Interviewer: The target is a bacterial GxxExxY protein: MKNELLFKNEVYAIVGAALEVHNVLGYGLHEKAYENALVHEFVLRRIPFEQQPRFPVIYKEVTVAEFIPDLIAFRQVIVDTKVIDQITDYERGQILNYLHITGLQVGLLLNFKHQRLQWERLVLSSRTISKPTTNERE

The starting minibinder is: DEETKRRYIRQIIRMIQRLIAKLARLISELSSSSSGSERRRIREEIRDVISQIKQALEFLIDML

Predicted structure:
Amino acid sequence: MKNELLFKNEVYAIVGAALEVHNVLGYGLHEKAYENALVHEFVLRRIPFEQQPRFPVIYKEVTVAEFIPDLIAFRQVIVDTKVIDQITDYERGQILNYLHITGLQVGLLLNFKHQRLQWERLVLSSRTISKPTTNERE
Amino acid sequence: DEETKRRYIRQIIRMIQRLIAKLARLISELSSSSSGSERRRIREEIRDVISQIKQALEFLIDML
Repeated sequence: MKNELLFKNEVYAIVGAALEVHNVLGYGLHEKAYENALVHEFVLRRIPFEQQPRFPVIYKEVTVAEFIPDLIAFRQVIVDTKVIDQITDYERGQILNYLHITGLQVGLLLNFKHQRLQWERLVLSSRTISKPTTNERE
Repeated sequence: DEETKRRYIRQIIRMIQRLIAKLARLISELSSSSSGSERRRIREEIRDVISQIKQALEFLIDML
């Protein structure tokens, strides 16, 4: 399965919106400000989304927990907004777990902490977990 | 879908145009400023806008 080709345009639409948010707001705000601004930008760009959707964690037909990603865009891409010094395997692991629970294949981490927007695409695969190209450019 | 890709490209190009306009305003503001602390602040903003333009251009190249 070529998960990296799936939703490529959708990921670009989301990152483009995040770039606009980051360019207008700059760094130094709390995560919720960036999440809410991204939601508004999605409305302006007619990107379909759900904010804070709830997903049950099922074990042998019993709900044992719920998890709540920040956003799902295009009903297919989990989008998580962060304000952290760097993206680590902890954040990547959370997204991959979200993908397992929801059955979705593509997740997107957006970090607004620094002067440049940092973003990573994560894909769920039966054989490998790929890291997208990081856009840290100096 | 080629029509969708062209729409996203136009959005990025408009973003770059706004950033260039902001850069021009900051350069004009710097040339008329006499305060050392104000000039340092304006130069920092110029650096930030240049970085934003670079990132937008790199993202545009990625989309092509």

Designer: All structures and binding changes discussed here are computed predictions, with nothing measured in the lab.

Interviewer: What does Q55G+E58K do in the binder's second helix?

Designer: Predicted affinity falls. Gln55 packs against the target's Leu19, Arg116 and Leu117 and hydrogen-bonds to the Leu117 backbone, while Glu58 forms a salt bridge with Arg116. Glycine has no side chain to offer and lysine reverses the charge, so either could be responsible. The binder shifts to another pose, grazing the target around Ile58 and Glu61.

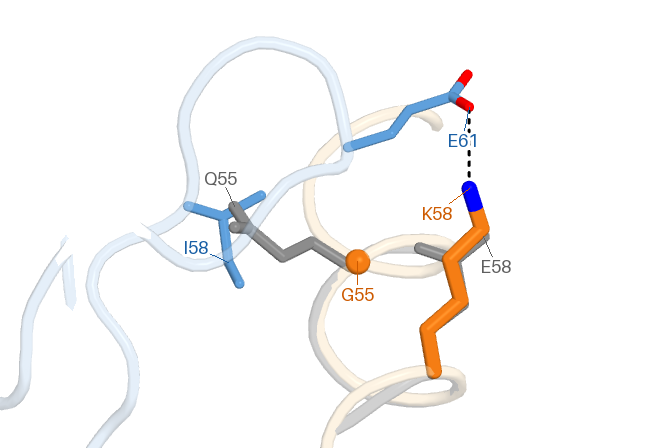
Q55G+E58K near target Ile58 and Glu61, with the old binder laid onto the new pose; old side chains are gray, new ones orange and target residues blue. These views use one predicted model apiece and draw its polar contacts as dashes; the text counts only contacts that most of the models share.

Interviewer: And K54D+F59W, on the same helix?

Designer: It is expected to hurt badly, and no reliable pose emerges. Aspartate should relieve Lys54's repulsion with the target's Arg116. But Phe59 rests on target Tyr12, Val15, Gly16 and Leu19, where tryptophan may be too bulky. The two effects can't be separated.

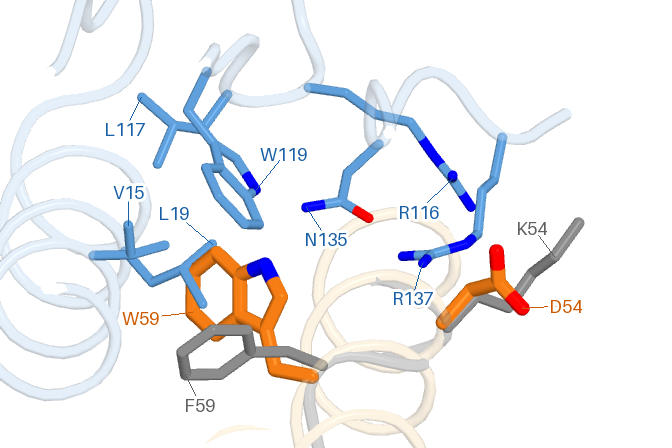
K54D+F59W laid onto the earlier pose, with target Val15, Leu19, Arg116 and Trp119.

Interviewer: What about I12F, in the first helix?

Designer: Predicted affinity drops sharply. Ile12 only brushes the target's Gly16, and with phenylalanine the model finds no convincing placement. Perhaps the ring crowds the target helix or disturbs the binder's own packing.

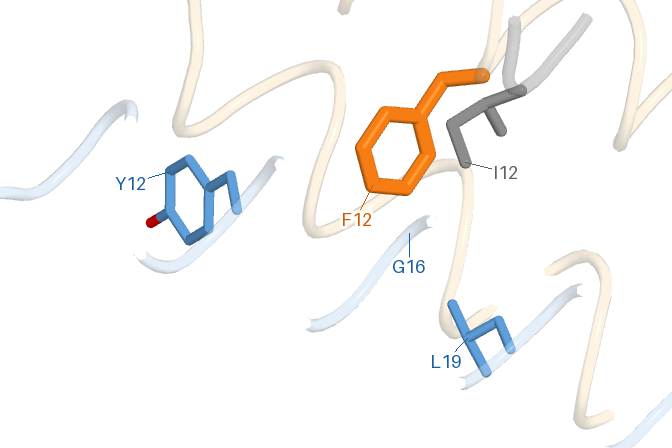
I12F beside target Tyr12, Gly16 and Leu19.

Interviewer: How does Q11E+E58K fare?

Designer: Predicted affinity falls steeply, leaving no dependable pose. Gln11 lies at the edge of the target's Arg45, where an acid looks reasonable. Lys58, though, replaces a salt-bridge partner of target Arg116 with a like charge. Both variants carrying it lose, which makes it a suspect, although it never appears alone.

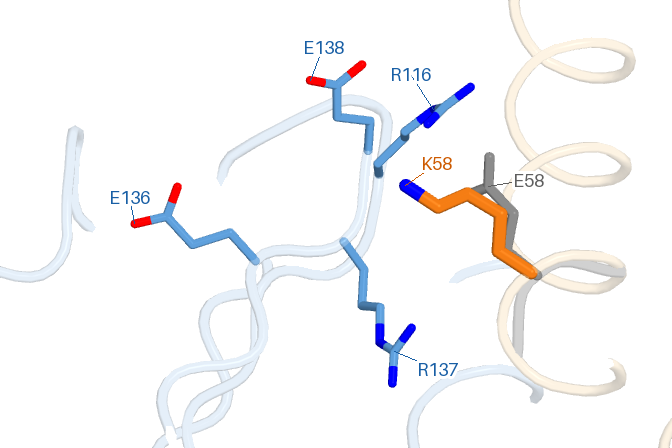
E58K with target Arg116, Glu136, Arg137 and Glu138.

Interviewer: What happens with Y8W+S51Q?

Designer: The pair is expected to hurt. Tyr8 lies against the target's Asn9 and Ala13, and the larger tryptophan keeps only Ala13. Position 51 just skims target Gln115 and Arg116 as either serine or glutamine. The extra bulk buys no new packing.

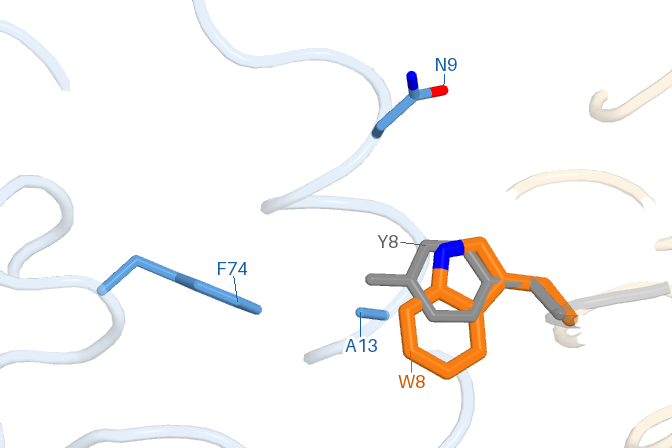
Y8W among target Asn9, Ala13 and Phe74.

Interviewer: And F59H by itself?

Designer: Predicted affinity falls. Histidine keeps the packing on target Tyr12, Val15 and Leu19 and adds a hydrogen bond to the Tyr12 backbone, but loses Gly16. I infer that one bond doesn't repay putting a polar ring on a greasy patch. The starting binder remains the working design.

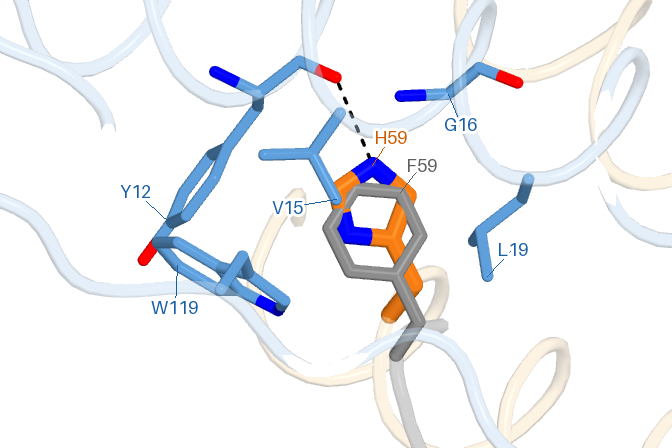
F59H with target Tyr12, Val15, Gly16 and Leu19.

Interviewer: What does Y8F+F59L do?

Designer: Predicted affinity rises substantially, and this becomes the working design. Without its hydroxyl, the ring at position 8 moves from the target's Asn9 and Ala13 to Tyr12. Leu59 keeps target Tyr12 and Val15, trading Gly16 and Leu19 for Trp119. The binder's Asp1 and Thr4 also reach target Asn9. Slightly smaller, fully nonpolar side chains may let the helices seat better, but neither swap can claim the gain alone.

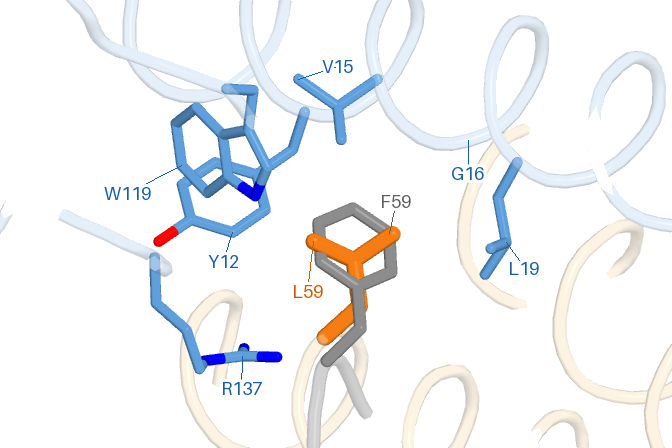
F59L with target Tyr12, Val15, Leu19 and Trp119.

Interviewer: From there, what about Q52F+Q55N?

Designer: It is expected to hurt a great deal, with no trustworthy pose. Gln52 sits against the target's polar Asn23, perhaps a poor neighbour for phenylalanine. Asparagine keeps Gln55's amide but is one carbon shorter, so it may not reach the target's Leu117 backbone.

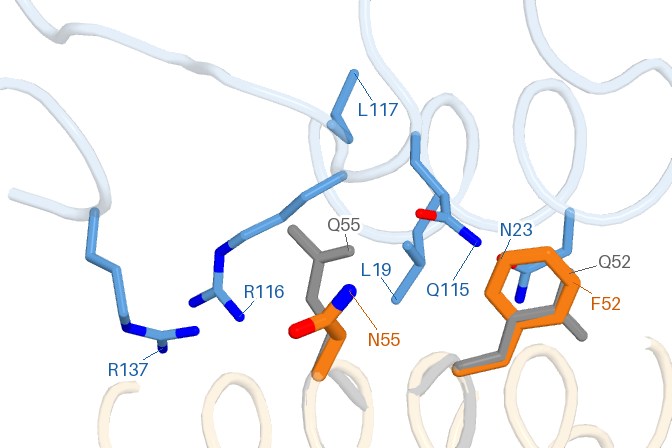
Q52F+Q55N laid onto the earlier pose, with target Leu19, Asn23, Arg116 and Leu117.

Interviewer: And D48I, in the second helix?

Designer: It is expected to help, and it joins the working design. Asp48 hydrogen-bonds to the target's Gln115, whereas isoleucine hardly touches it, so the contacts don't explain the gain. An exposed hydrogen bond can be worth little, and isoleucine may suit the helix better than aspartate.

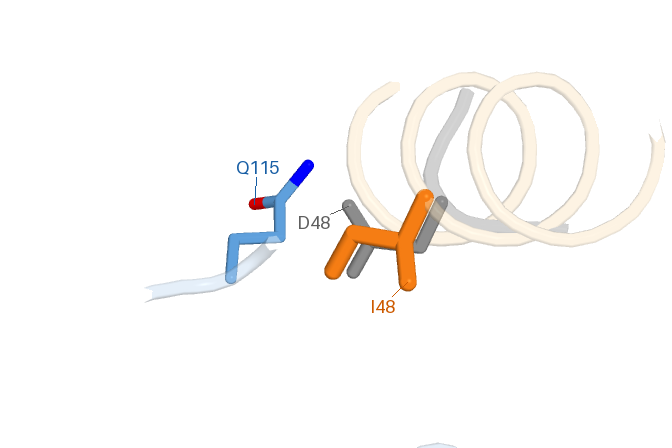
D48I beside target Gln115.

Interviewer: How about F8W+Q55M?

Designer: Predicted affinity falls a long way. Trp8 leaves the target's Tyr12 and Gly16 for Asn9, Ala13, Ile47 and Phe74, and the binder's Asp1 loses its bonds to Asn9. Met55 still covers target Leu19 and Arg116, but can't make glutamine's hydrogen bond to the Leu117 backbone. Touching more residues need not mean fitting better.

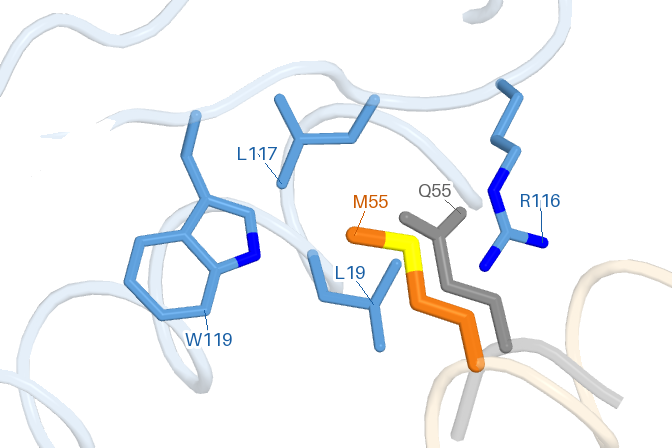
Q55M with target Leu19, Arg116, Leu117 and Trp119.

Interviewer: What comes of R7K+E44Q?

Designer: Predicted affinity is about level, so neither swap is kept. Arg7 sits near a like charge, the target's Arg46, while lysine hydrogen-bonds to the backbone of target Arg45. Position 44 scarcely meets target Gln115 either way. The binder's Asp1 and Asp62 each lose a polar contact, possibly offsetting any benefit.

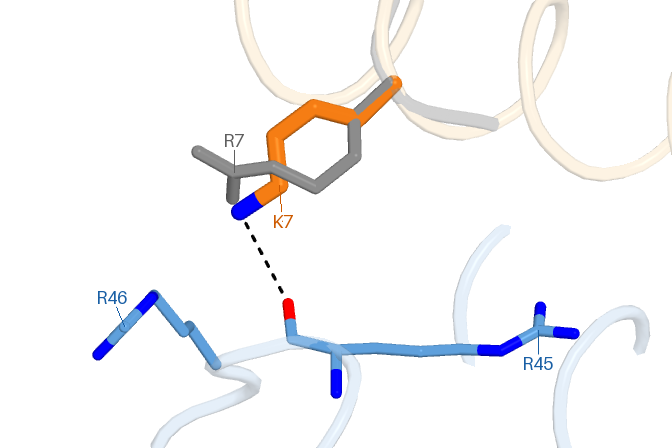
R7K near target Arg45 and Arg46.

Interviewer: And K5R, early in the first helix?

Designer: Predicted binding is essentially unchanged, and Lys5 stays. Both long, positive side chains lean on the target's Asn9, so they seem interchangeable here.

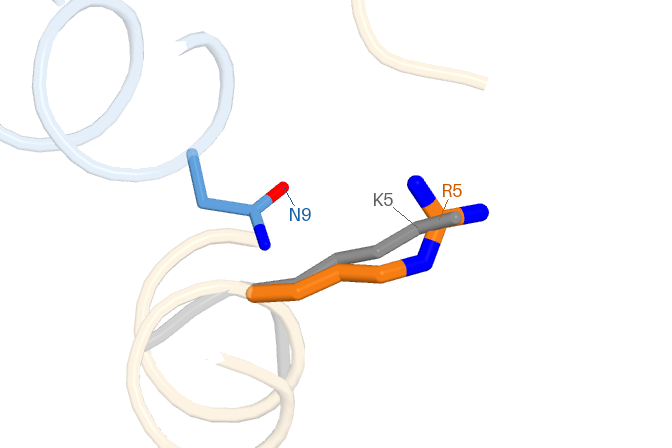
K5R beside target Asn9.

Interviewer: What about R7K+K54E?

Designer: Predicted affinity rises, and both swaps enter the working design. Lys7 again bonds to the target's Arg45 backbone. Lys54, which by now pairs with target Glu138, gives way to a glutamate that forms a salt bridge with Arg116. The binder's Ser51 gains a hydrogen bond to that arginine too. Since R7K makes no net difference alongside E44Q, K54E is the likelier contributor, though it isn't isolated.

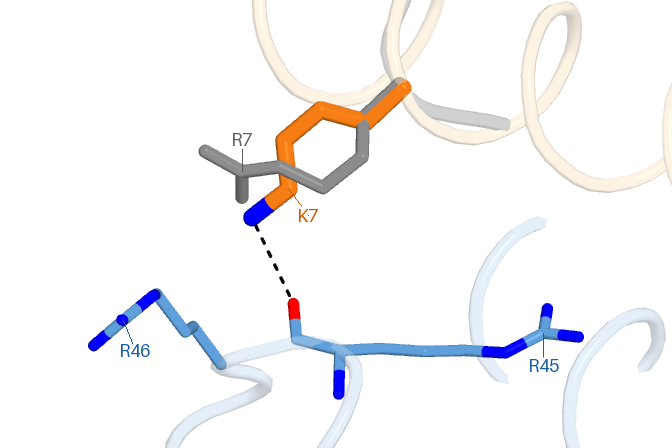
R7K with target Arg45 and Arg46.

Interviewer: How does K7W+S51Q compare?

Designer: It is expected to hurt severely. Trp7 lies on the target's Arg45 and Arg46 but gives up the backbone hydrogen bond. Gln51 loses serine's bonds to target Arg116, and the binder's Asp1 and Thr4 lose contacts with target Asn9. Bulk seems a poor trade for these well-placed polar groups.

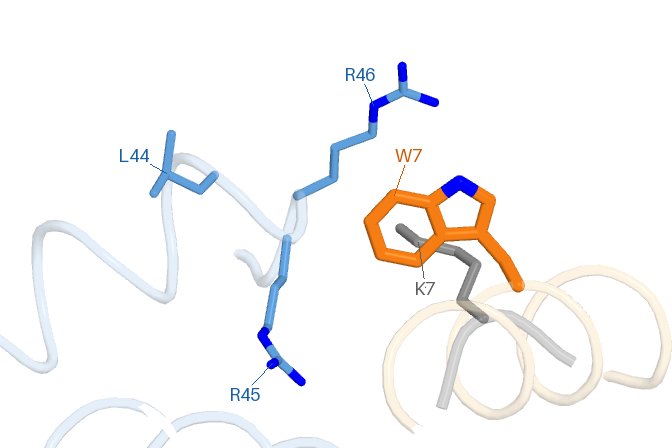
K7W with target Leu44, Arg45 and Arg46.

Interviewer: And Q52F+L59F?

Designer: Predicted affinity drops heavily. Phe52 adds the target's His22 to its contact with Asn23, and Phe59 regains target Gly16 and Leu19. Yet the binder's Lys7 and Gln11 lose their hold on target Arg45. The rings may nudge the first helix out of place, though I can't assign that to either one.

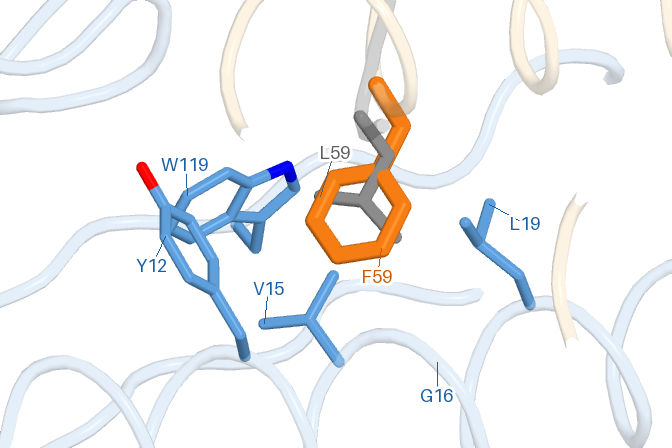
L59F with target Tyr12, Val15, Gly16, Leu19 and Trp119.

Interviewer: What does M15L+D62Q do?

Designer: The expected harm is large. Met15 spans the target's Leu19 and Glu20, while branched leucine touches Leu19 and Asn23. Gln62 adds a hydrogen bond to target Tyr12 on top of aspartate's packing, but the binder's Met63 leaves target Lys8. These small shifts don't readily explain so big a fall.

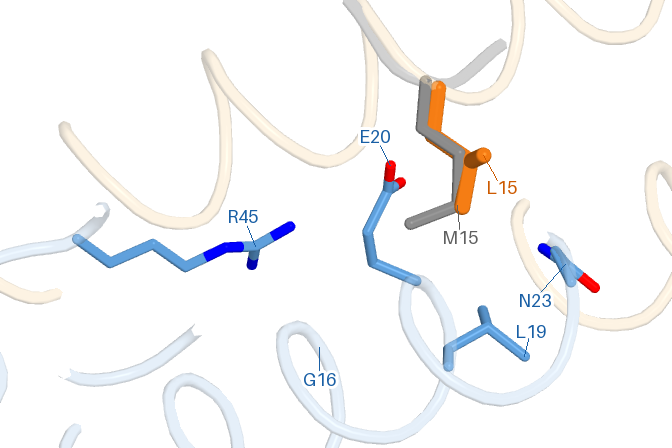
M15L with target Leu19, Glu20 and Asn23.

Interviewer: Which design comes out best overall?

Designer: The working design carrying R7K+Y8F+D48I+K54E+F59L. Its predicted affinity is far above the starting binder's, and its interface is modelled with confidence.

Its sequence is: DEETKRKFIRQIIRMIQRLIAKLARLISELSSSSSGSERRRIREEIRIVISQIEQALELLIDML

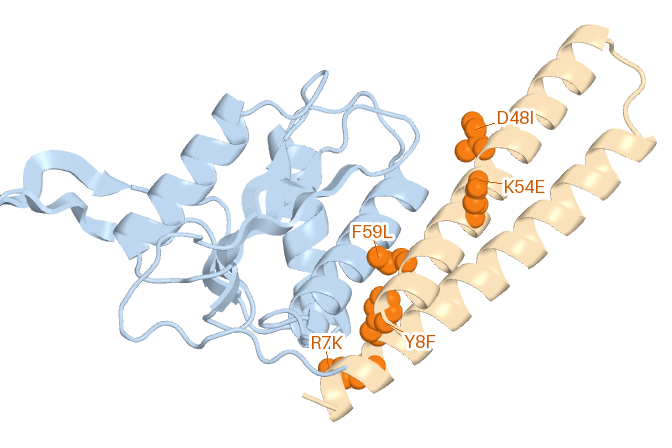
The final complex, with the target pale blue, the binder pale orange and side chains that differ from the start as orange spheres.

Interviewer: So what does this target want from a binder?

Designer: The predictions favor modest nonpolar side chains on the target's helical face. Binder Phe8 and Leu59 both meet Tyr12, with Leu59 also reaching Val15 and Trp119, while binder Met15 covers Leu19 and Glu20.

Around that core, they favor polar groups of the right length and charge. The target's Arg116 takes glutamates at binder positions 54 and 58 and a small serine at 51. Binder Gln55 bonds to the target's Leu117 backbone, and Gln52 rests on its Asn23. On the first helix, Lys7 reaches the target's Arg45 backbone and Arg18 pairs with its Glu20. At the rim, position 48 prefers isoleucine to aspartate, and position 5 accepts lysine or arginine.

They disfavor phenylalanine at binder position 12 and histidine at 59. With less certainty, because these swaps come in pairs, avoid tryptophan at 7, 8 or 59, phenylalanine at 52, glutamine at 51, lysine at 58, and replacing Gln55.